The target was a phage baseplate protein from Vibrionaceae.

Target sequence: MIAIDPESGRTVTGEAALLCRFKKILTTVPTSRAKRREVGNRALSLLGKRQTPTTAMIVQNLTLEALSLPVNGLTEFTATRCQANPTKTGFEVAVYGIWQGRTLTLTGAL

Starting nanobody, numbered sequentially along the chain: EVQLVESGGGTVQPGGSLRLSCEVSGTSFIILGMGWDRQAPGKQRELVATIVINGDTEYADSVKGRFAISRDKDKNTVYLEMNNLKPEDTAVYYCDVASYLRGRPGLEDSWGQGTQVTVSS

Predicted complex (target, then binder):
């Protein structure tokens, strides 16, 4: 996997490129277009909700669902667990998974 | 406004069963997930079970194999079947729903008073 780091102009590969794609999907608001596949993360709709254990678990599951959808472009990453911790403005998420036979953790903010 | 009505609590002996229900009503909304938390006296509120819009379920480790969450899409109702109840399951059980109104972000404060479950030896 290859991407260009916009700040340095250098090619980034492997995990750095994966992280860039992950962060984009994590913060992409799903479109309301009726015939478009669900692109993005539906958990973003919950950012204004009261922070409860149930809400946190739902955020984790919706994030895992988003990462599993082919339309979001991360299907080569197999997410196994997501942990969502409340913050003042939303959630900090850690997604654990396997990419190209390696265990790794992706982190980002909602 | 989203409104929740919880029912099904009560007192049972260890090994007994209860079925909790939570009916969700209100104006047009999209439910992304539903679930149950519980809080025992002097303890923190903790997750019990959740079911999300795609049907996936999650359970706290302490209740796996004994509790089952399900949803009736026609009535926007979530159920919690509780089997093989233990004294440590004694708590107030709160229904919670993660939903939003079409065209606006955010959700209402929507959990109710809770329903008491008491497992006495």
């Amino acid at each position: 996997m290859i991407a260009i780091d916009p700040e340095s102009g250098r090619t980034v590969t492997g995990e750095a490129a994966l992280l860039c794609r992950f962060k984009k999907i994590l913060t992409t608001v799903p479109t309301s277009r009726a015939k478009r596949r669900e692109v993005g993360n539906r958990a973003l709709s919950l950012l204004g909700k009261r922070q409860t254990p149930t809400t946190a678990m739902i955020v984790q599951n919706l994030t895992l669902e988003a990462l599993s959808l082919p339309v979001n472009g991360l299907t080569e990453f197999t997410a196994t667990r997501c942990q969502a911790n409340p913050t003042k403005t939303g959630f900090e998420v850690a997604v654990y998974g396997i990419w190209q036979g390696r265990t790794l953790t992706l982190t980002g903010a909602l | 406004e989203v409104q929740l009505v919880e029912s099904g609590g009560g007192t049972v002996q260890p090994g007994g069963s209860l079925r909790l229900s939570c009916e969700v009503s209100g104006t047009s909304f999209i439910i992304l997930g539903m679930g149950w938390d519980r809080q025992a006296p002097g303890k923190q509120r903790e997750l019990v079970a959740t079911i999300v819009i795609n049907g996936d379920t999650e359970y706290a480790d302490s209740v796996k194999g004994r509790f089952a969450i399900s949803r009736d899409k026609d009535k926007n109702t979530v159920y919690l079947e509780m089997n093989n109840l233990k004294p440590e399951d004694t708590a107030v059980y709160y229904c919670d729903v993660a939903s939003y109104l079409r065209g606006r972000p955010g959700l209402e404060d929507s959990w109710g008073q809770g329903t008491q479950v008491t497992v006495s030896s």

All structures and binding outcomes here were computed, and none came from an assay.

Round 1 gave the binder serine in place of Gly35 (CDR1), arginine in place of Asn54 (CDR2) and tyrosine in place of Asp109 (CDR3). Predicted affinity after these mutations: greatly reduced. Asp109 had rested against target Arg50, while Gly35 and Asn54 had only grazed target Thr54 and Glu65, respectively. The variant could not be placed reliably, leaving the cause unclear, and the starting design remained the running best.

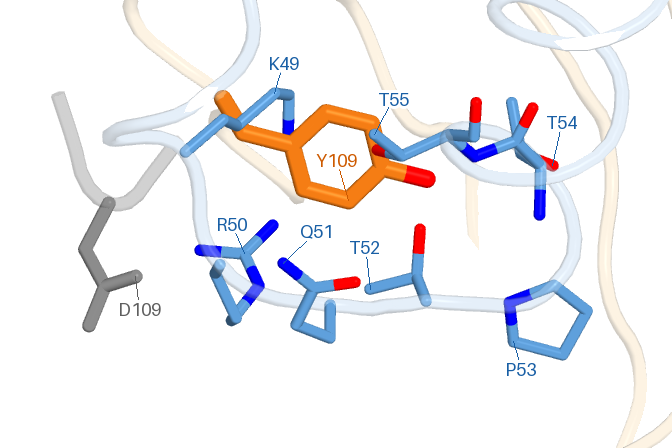
Tyrosine in place of Asp109, overlaid on the earlier pose near target Lys49 and Arg50, with the old side chain gray, the new one orange and target residues blue. In every panel, a dashed line is a polar contact in that particular model; a bond that most other predictions lack is treated as absent in the text.

In round 2, serine in place of Asp96 and tryptophan in place of Ser110, both in CDR3, appeared highly detrimental to predicted binding. Asp96 had hydrogen-bonded to target Thr52, and Ser110 had brushed target Arg50. No dependable pose emerged, but serine may have been too short for that bond, or tryptophan too bulky.

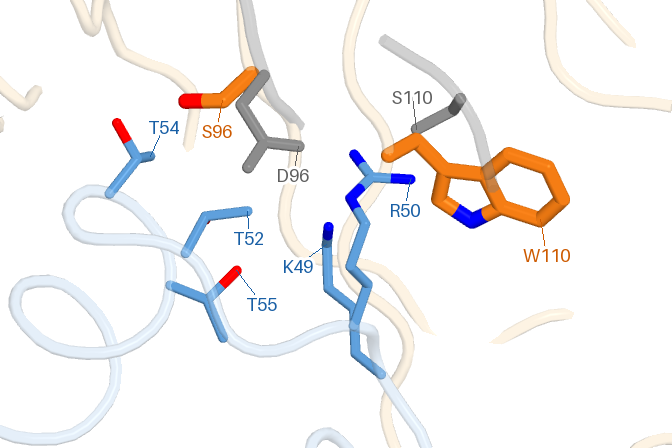
Serine in place of Asp96 and tryptophan in place of Ser110, overlaid near target Arg50 and Thr52.

The round 3 variant, with alanine in place of Gly33 (CDR1) and threonine in place of Leu107 (CDR3), was modelled as a much weaker binder. Its position was uncertain. An added methyl might have crowded target Ile58, which Gly33 had skimmed, or threonine might have lost leucine's packing against target Lys49.

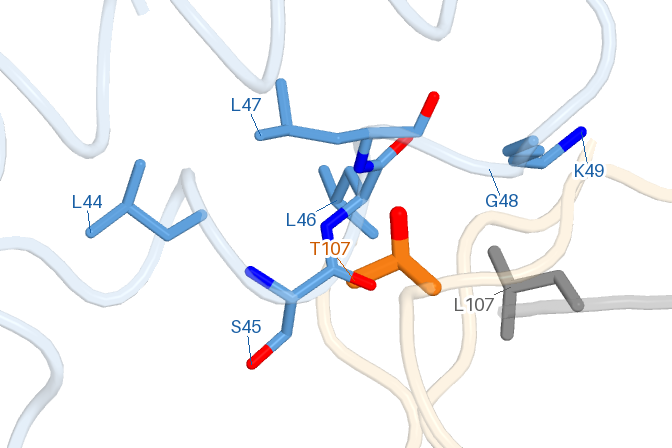
Threonine in place of Leu107, overlaid near target Lys49.

Round 4 put glutamine in place of Glu58 (CDR2) and glutamate in place of Tyr100 (CDR3). Computed affinity: improved. Gln58 kept the packing against target Met57 and Asn61 and added a hydrogen bond to Asn61. Tyr100 had simply leaned on target Ser45, whereas Glu100 also hydrogen-bonded to it and formed a salt bridge with target Arg42. Binder Asp109 gained a salt bridge to target Lys49 as well. Either mutation could have helped through better polar pairing, and both entered the running best.

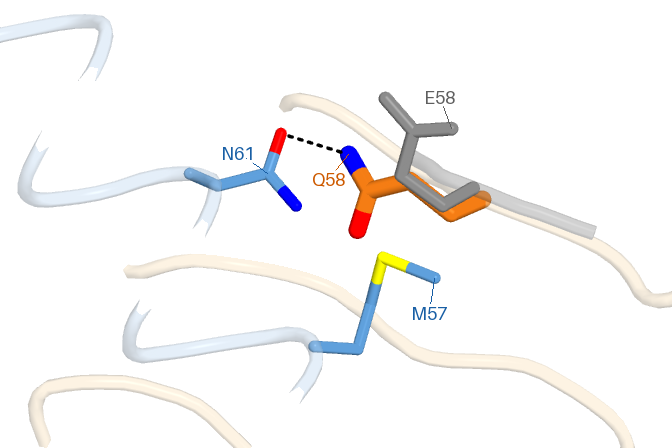
Glutamine in place of Glu58, beside target Met57 and Asn61.

In round 5, aspartate in place of Gly35 and alanine in place of Thr50 (CDR2) appeared very harmful to modelled binding. No reliable complex was found. Alanine may have given up threonine's packing against target Thr54 and Met57, and aspartate may have forced a charge into tight space near Thr54.

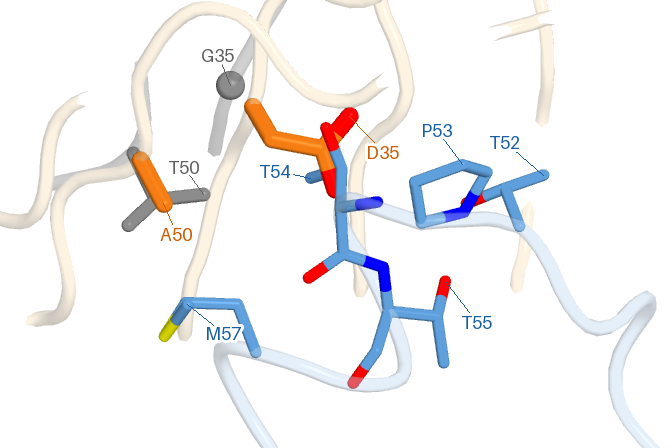
Alanine in place of Thr50 and aspartate in place of Gly35, overlaid near target Thr54 and Met57.

With tyrosine in place of both Asp96 and Arg104 in CDR3, the round 6 variant was predicted to bind far more weakly. Asp96 had nestled against target Thr52 and Thr54, while Arg104 had scarcely reached target Ser45. The new contacts were unresolved, but the result hinted, like round 2, that position 96 suited a small acid.

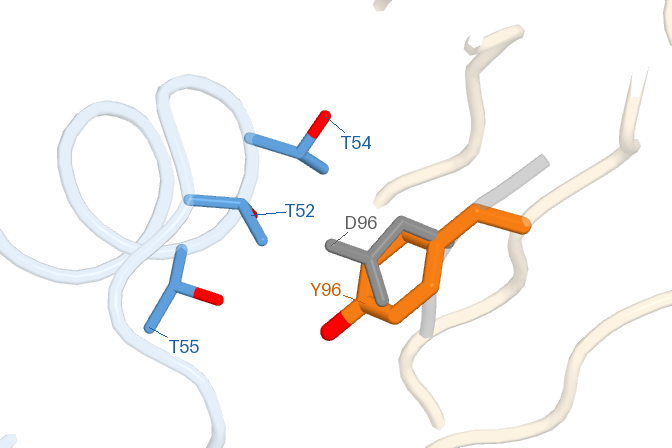
Tyrosine in place of Asp96, near target Thr52, Thr54 and Thr55.

Round 7 tried leucine in place of Ile30 (CDR1), glutamate in place of Gln58 and phenylalanine in place of Glu100. Expected affinity: sharply reduced. The pose was not trustworthy, though phenylalanine could not have reproduced glutamate's salt bridge to target Arg42, and the hydrogen bond from Gln58 to target Asn61 was also at risk.

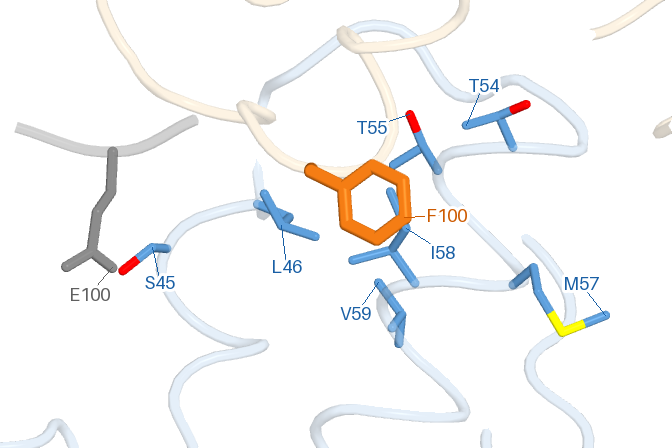
Phenylalanine in place of Glu100, overlaid on the earlier pose with target Ser45, Leu46 and Ile58.

In round 8, valine in place of Gly35 and glutamate in place of Asp109 appeared strongly detrimental to computed binding. Asp109 had engaged target Lys49 and the backbone of target Arg50, and the variant had no convincing placement. Glutamate kept the charge, so its extra length or valine's bulk near target Thr54 may have been responsible.

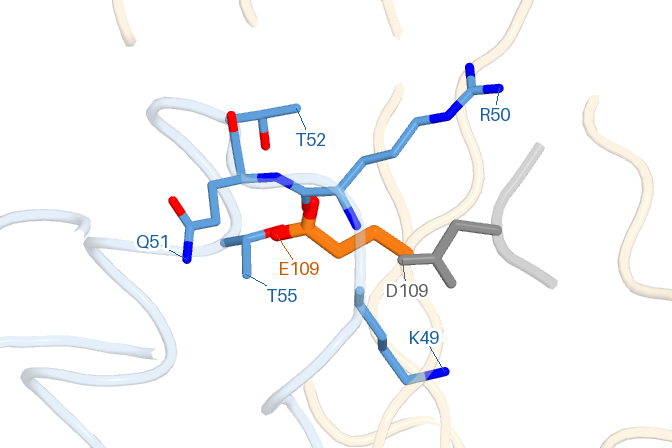
Glutamate in place of Asp109, overlaid near target Lys49 and Arg50.

The round 9 variant carried glutamate in place of Met34 (CDR1) and leucine in place of Asp109 and, modelled with the target, seemed a far weaker binder. Its contacts could not be established. Leucine had no charge to offer target Lys49. Met34 had made only glancing contact, but this position usually faces the nanobody core, where an acid could disturb the fold.

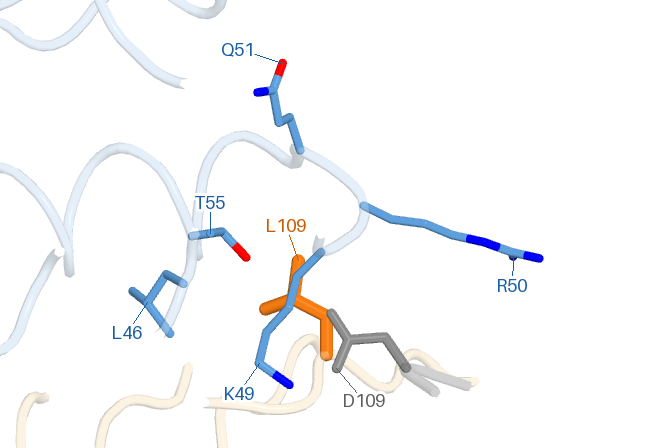
Leucine in place of Asp109, overlaid near target Lys49 and Arg50.

Round 10 introduced proline in place of Val52 (CDR2) and glutamine in place of Ala98 (CDR3). Predicted affinity: much lower. Val52 had lain against target Asn61, and Ala98 against target Leu46 and Ile58. With no credible pose to inspect, a backbone strained by proline and a polar group crowding that hydrophobic patch were both possible.

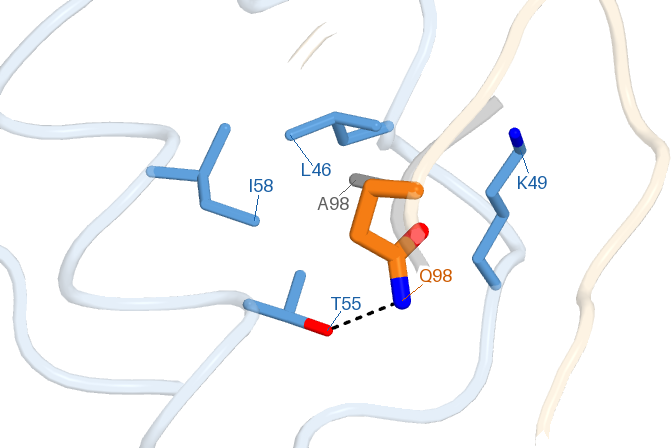
Glutamine in place of Ala98, near target Leu46 and Ile58.

In round 11, leucine in place of Ile30, valine in place of Leu32 (CDR1) and glycine in place of Asn54 appeared detrimental to predicted binding. Leu32 had spanned target Leu46 and Leu62, but the shorter valine reached only Leu62. Positions 30 and 54 stayed peripheral. Packing shifted elsewhere too, with gains and losses, so thinner hydrophobic coverage was only a plausible cause.

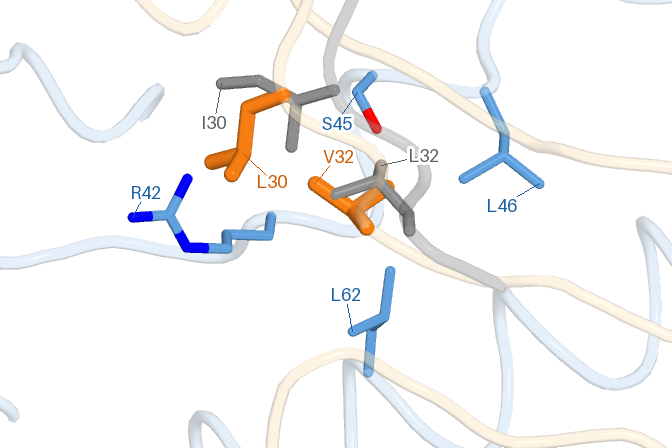
Valine in place of Leu32 and leucine in place of Ile30, near target Arg42, Leu46 and Leu62.

The round 12 variant, with leucine in place of Ile30 and glutamate in place of Gln58, was modelled as a weaker binder. Glu58 retained target Met57 but lost Asn61, and binder Asp109 lost its salt bridge. An amide, able to donate and accept hydrogen bonds, may have suited Asn61 better, although Leu30 could have contributed. Round 7 had differed only by phenylalanine at position 100 and fared worse still, which supported keeping Glu100.

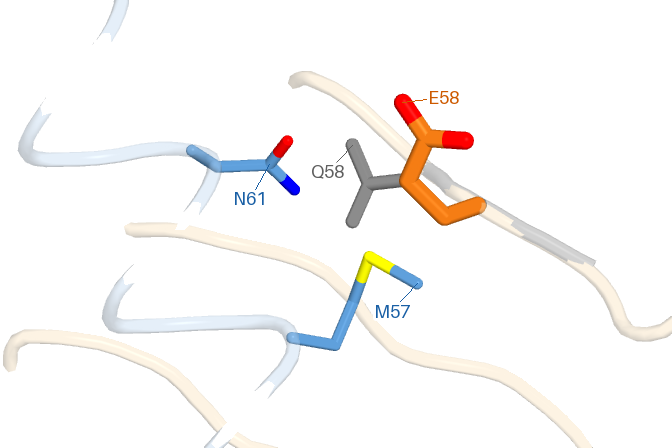
Glutamate in place of Gln58, beside target Met57 and Asn61.

Round 13 put valine in place of Thr50, isoleucine in place of Val52 and phenylalanine in place of Arg102 (CDR3). Modelled affinity: improved. Val50 exchanged contact with target Thr54 for Ile58, which Ile52 also reached. Phe102 settled against target Ser32, whereas arginine had lacked a steady partner. Binder Asp96, Val97 and Ala98 gained contacts with target Lys49, although Glu100 let go of target Ser45. Fuller nonpolar packing probably helped, and all three mutations joined the running best.

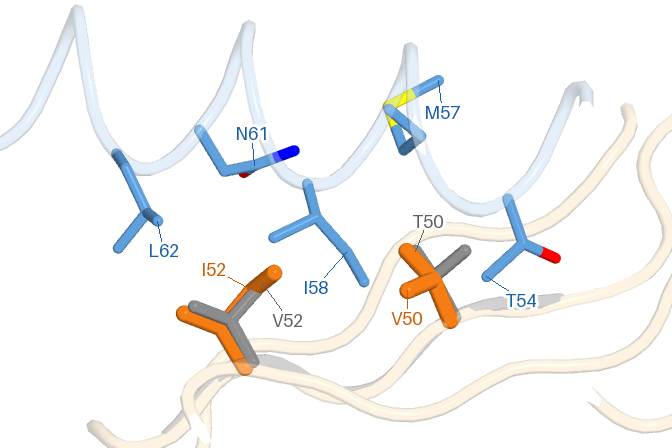
Valine in place of Thr50 and isoleucine in place of Val52, beside target Met57, Ile58 and Asn61.

In round 14, tyrosine in place of Leu101 (CDR3) and arginine in place of Asp109 appeared severely detrimental to computed binding. Position 101 lost its backbone hydrogen bond to target Ser45. Arg109 hardly met target Lys49 and Arg50, and binder Asp96 and Val97 also lost their bonds to Lys49. Charge repulsion from this basic loop was a likely contributor.

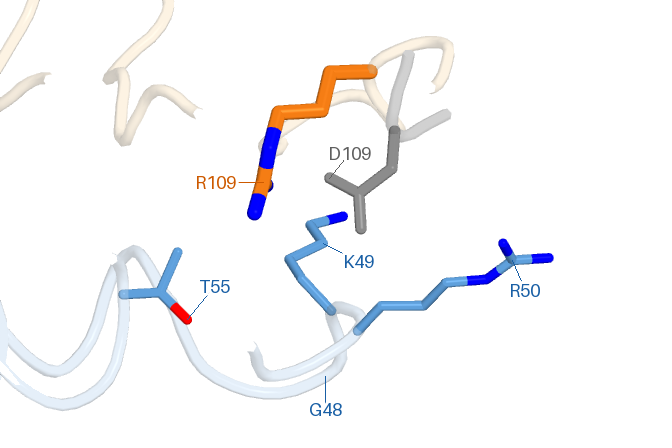
Arginine in place of Asp109, near target Lys49 and Arg50.

With leucine in place of Ile30, tyrosine in place of Glu100 and lysine in place of Asp109, the round 15 variant was predicted to be a much weaker binder. Tyr100 rested on target Ser45 without replacing the salt bridge to Arg42, Lys109 only grazed target Lys49 and Arg50, and Leu30 made no lasting contact. Removing acids that faced basic target residues seemed the likeliest explanation.

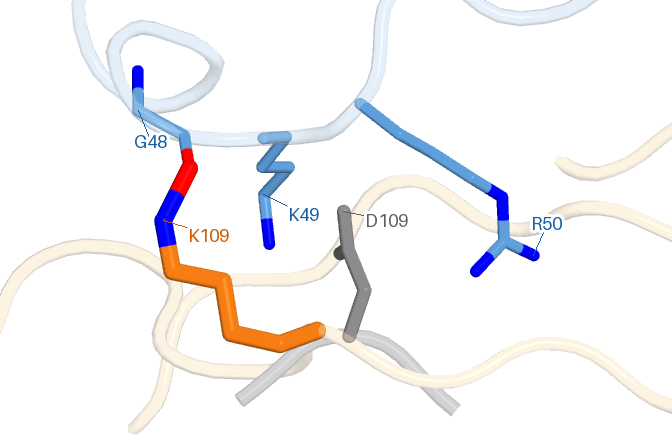
Lysine in place of Asp109, near target Gly48, Lys49 and Arg50.

Round 16 tried methionine in place of Ile30 and tyrosine in place of Ile53 (CDR2). Expected affinity: improved. Ile53 had merely brushed target Arg42, but Tyr53 hydrogen-bonded to target Arg42 and Glu65 and lay against Leu62 and Glu65. A ring tipped with a hydroxyl seemed well matched to this mixed helical surface. Met30 remained marginal, though its effect was not isolated, and both mutations passed into the running best.

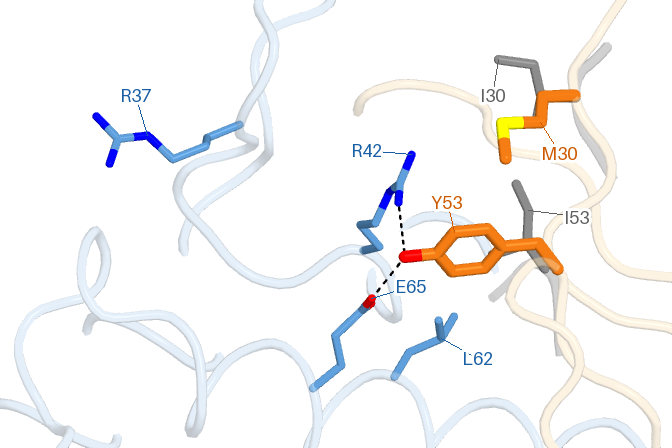
Tyrosine in place of Ile53 and methionine in place of Ile30, near target Arg42, Leu62 and Glu65.

In round 17, tyrosine in place of Leu32, leucine in place of Tyr53 and tryptophan in place of Val97 (CDR3) appeared very damaging to predicted binding. Tyr32 still met target Arg42 and Leu62, and Trp97 kept the backbone bond to target Lys49, but Leu53 disengaged. Binder Gln58 lost target Asn61, and Glu100 lost its salt bridge. The missing Tyr53 contacts, or displacement by the larger rings, could have explained this.

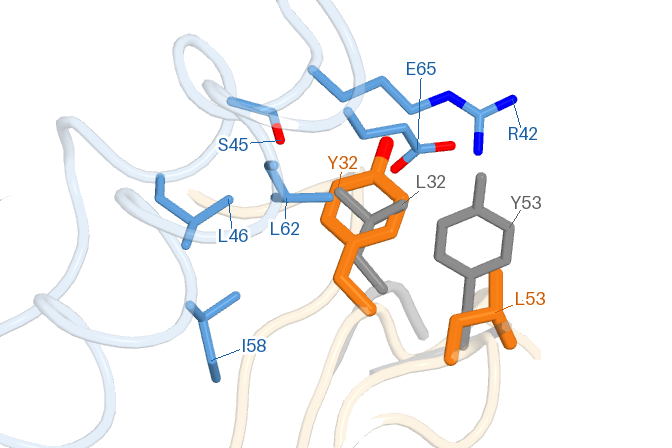
Tyrosine in place of Leu32 and leucine in place of Tyr53, near target Arg42, Leu62 and Glu65.

The round 18 variant, with leucine in place of Asn54 and proline in place of both Ala98 and Asp109, was modelled as a far weaker binder. Leu54 stayed peripheral, and Pro98 kept target Leu46 and Ile58 but lost Lys49. Pro109 made none of aspartate's contacts with target Lys49 and Arg50, and binder Asp96 lost its salt bridge. The prolines may have distorted CDR3 besides removing a charge.

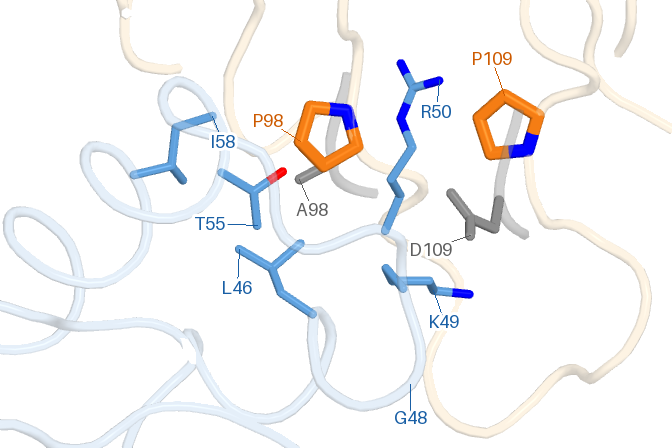
Proline in place of Ala98 and Asp109, near target Leu46, Lys49 and Arg50.

Round 19 put alanine in place of both Tyr53 and Glu100. Computed affinity: greatly reduced. Ala53 no longer held the target, and Ala100 only skimmed target Ser45, so neither bonded to Arg42. Binder Leu101 and Asp109 also lost hydrogen bonds to target Ser45 and Arg50, respectively, suggesting that the grip around Arg42 had steadied CDR3.

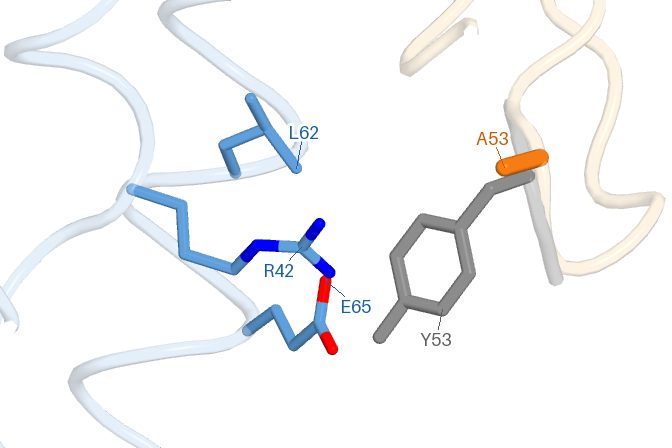
Alanine in place of Tyr53, near target Arg42, Leu62 and Glu65.

The best design overall came from round 16: EVQLVESGGGTVQPGGSLRLSCEVSGTSFMILGMGWDRQAPGKQRELVAVIIYNGDTQYADSVKGRFAISRDKDKNTVYLEMNNLKPEDTAVYYCDVASELFGRPGLEDSWGQGTQVTVSS

It carried Met30, Val50, Ile52, Tyr53, Gln58, Glu100 and Phe102. Its predicted binding was far better than that of the starting nanobody, with moderate confidence in the modelled interface.

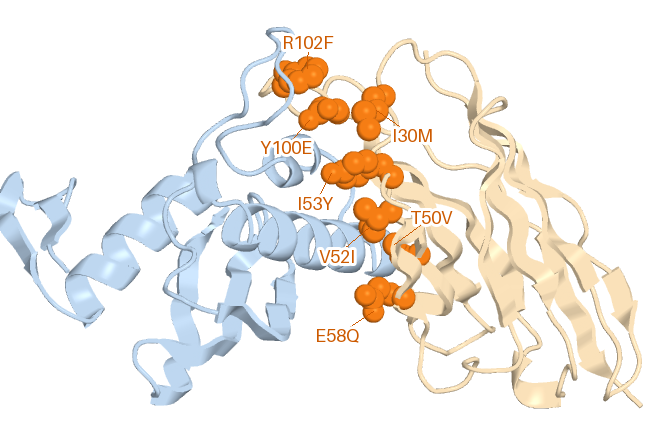
The final complex, with the target pale blue, the binder pale orange and side chains that differ from the start as orange spheres.

The predictions favored binder acids facing the target's basic residues: Asp96 at Lys49 and the nearby threonines, Asp109 at Lys49 and Arg50, and Glu100 at Arg42. They also favored a hydrogen-bonding aromatic, Tyr53, between target Arg42 and Glu65, and an amide, Gln58, beside target Asn61. Modestly sized nonpolar side chains at binder positions 32, 50, 52 and 98 covered target Leu46, Met57, Ile58 and Leu62, while Phe102 reached target Thr31 and Ser32. The binder's framework residues Asp37, Arg45, Leu47 and Trp111 also contacted the target but were never varied.

The predictions disfavored designs that replaced those acids, especially with a positive charge at 109, shortened Leu32 or Tyr53, enlarged Gly33, Gly35 or Ala98, or introduced proline at the interface. Because the mutations came in groups, these preferences were firmer for the combinations than for any single residue.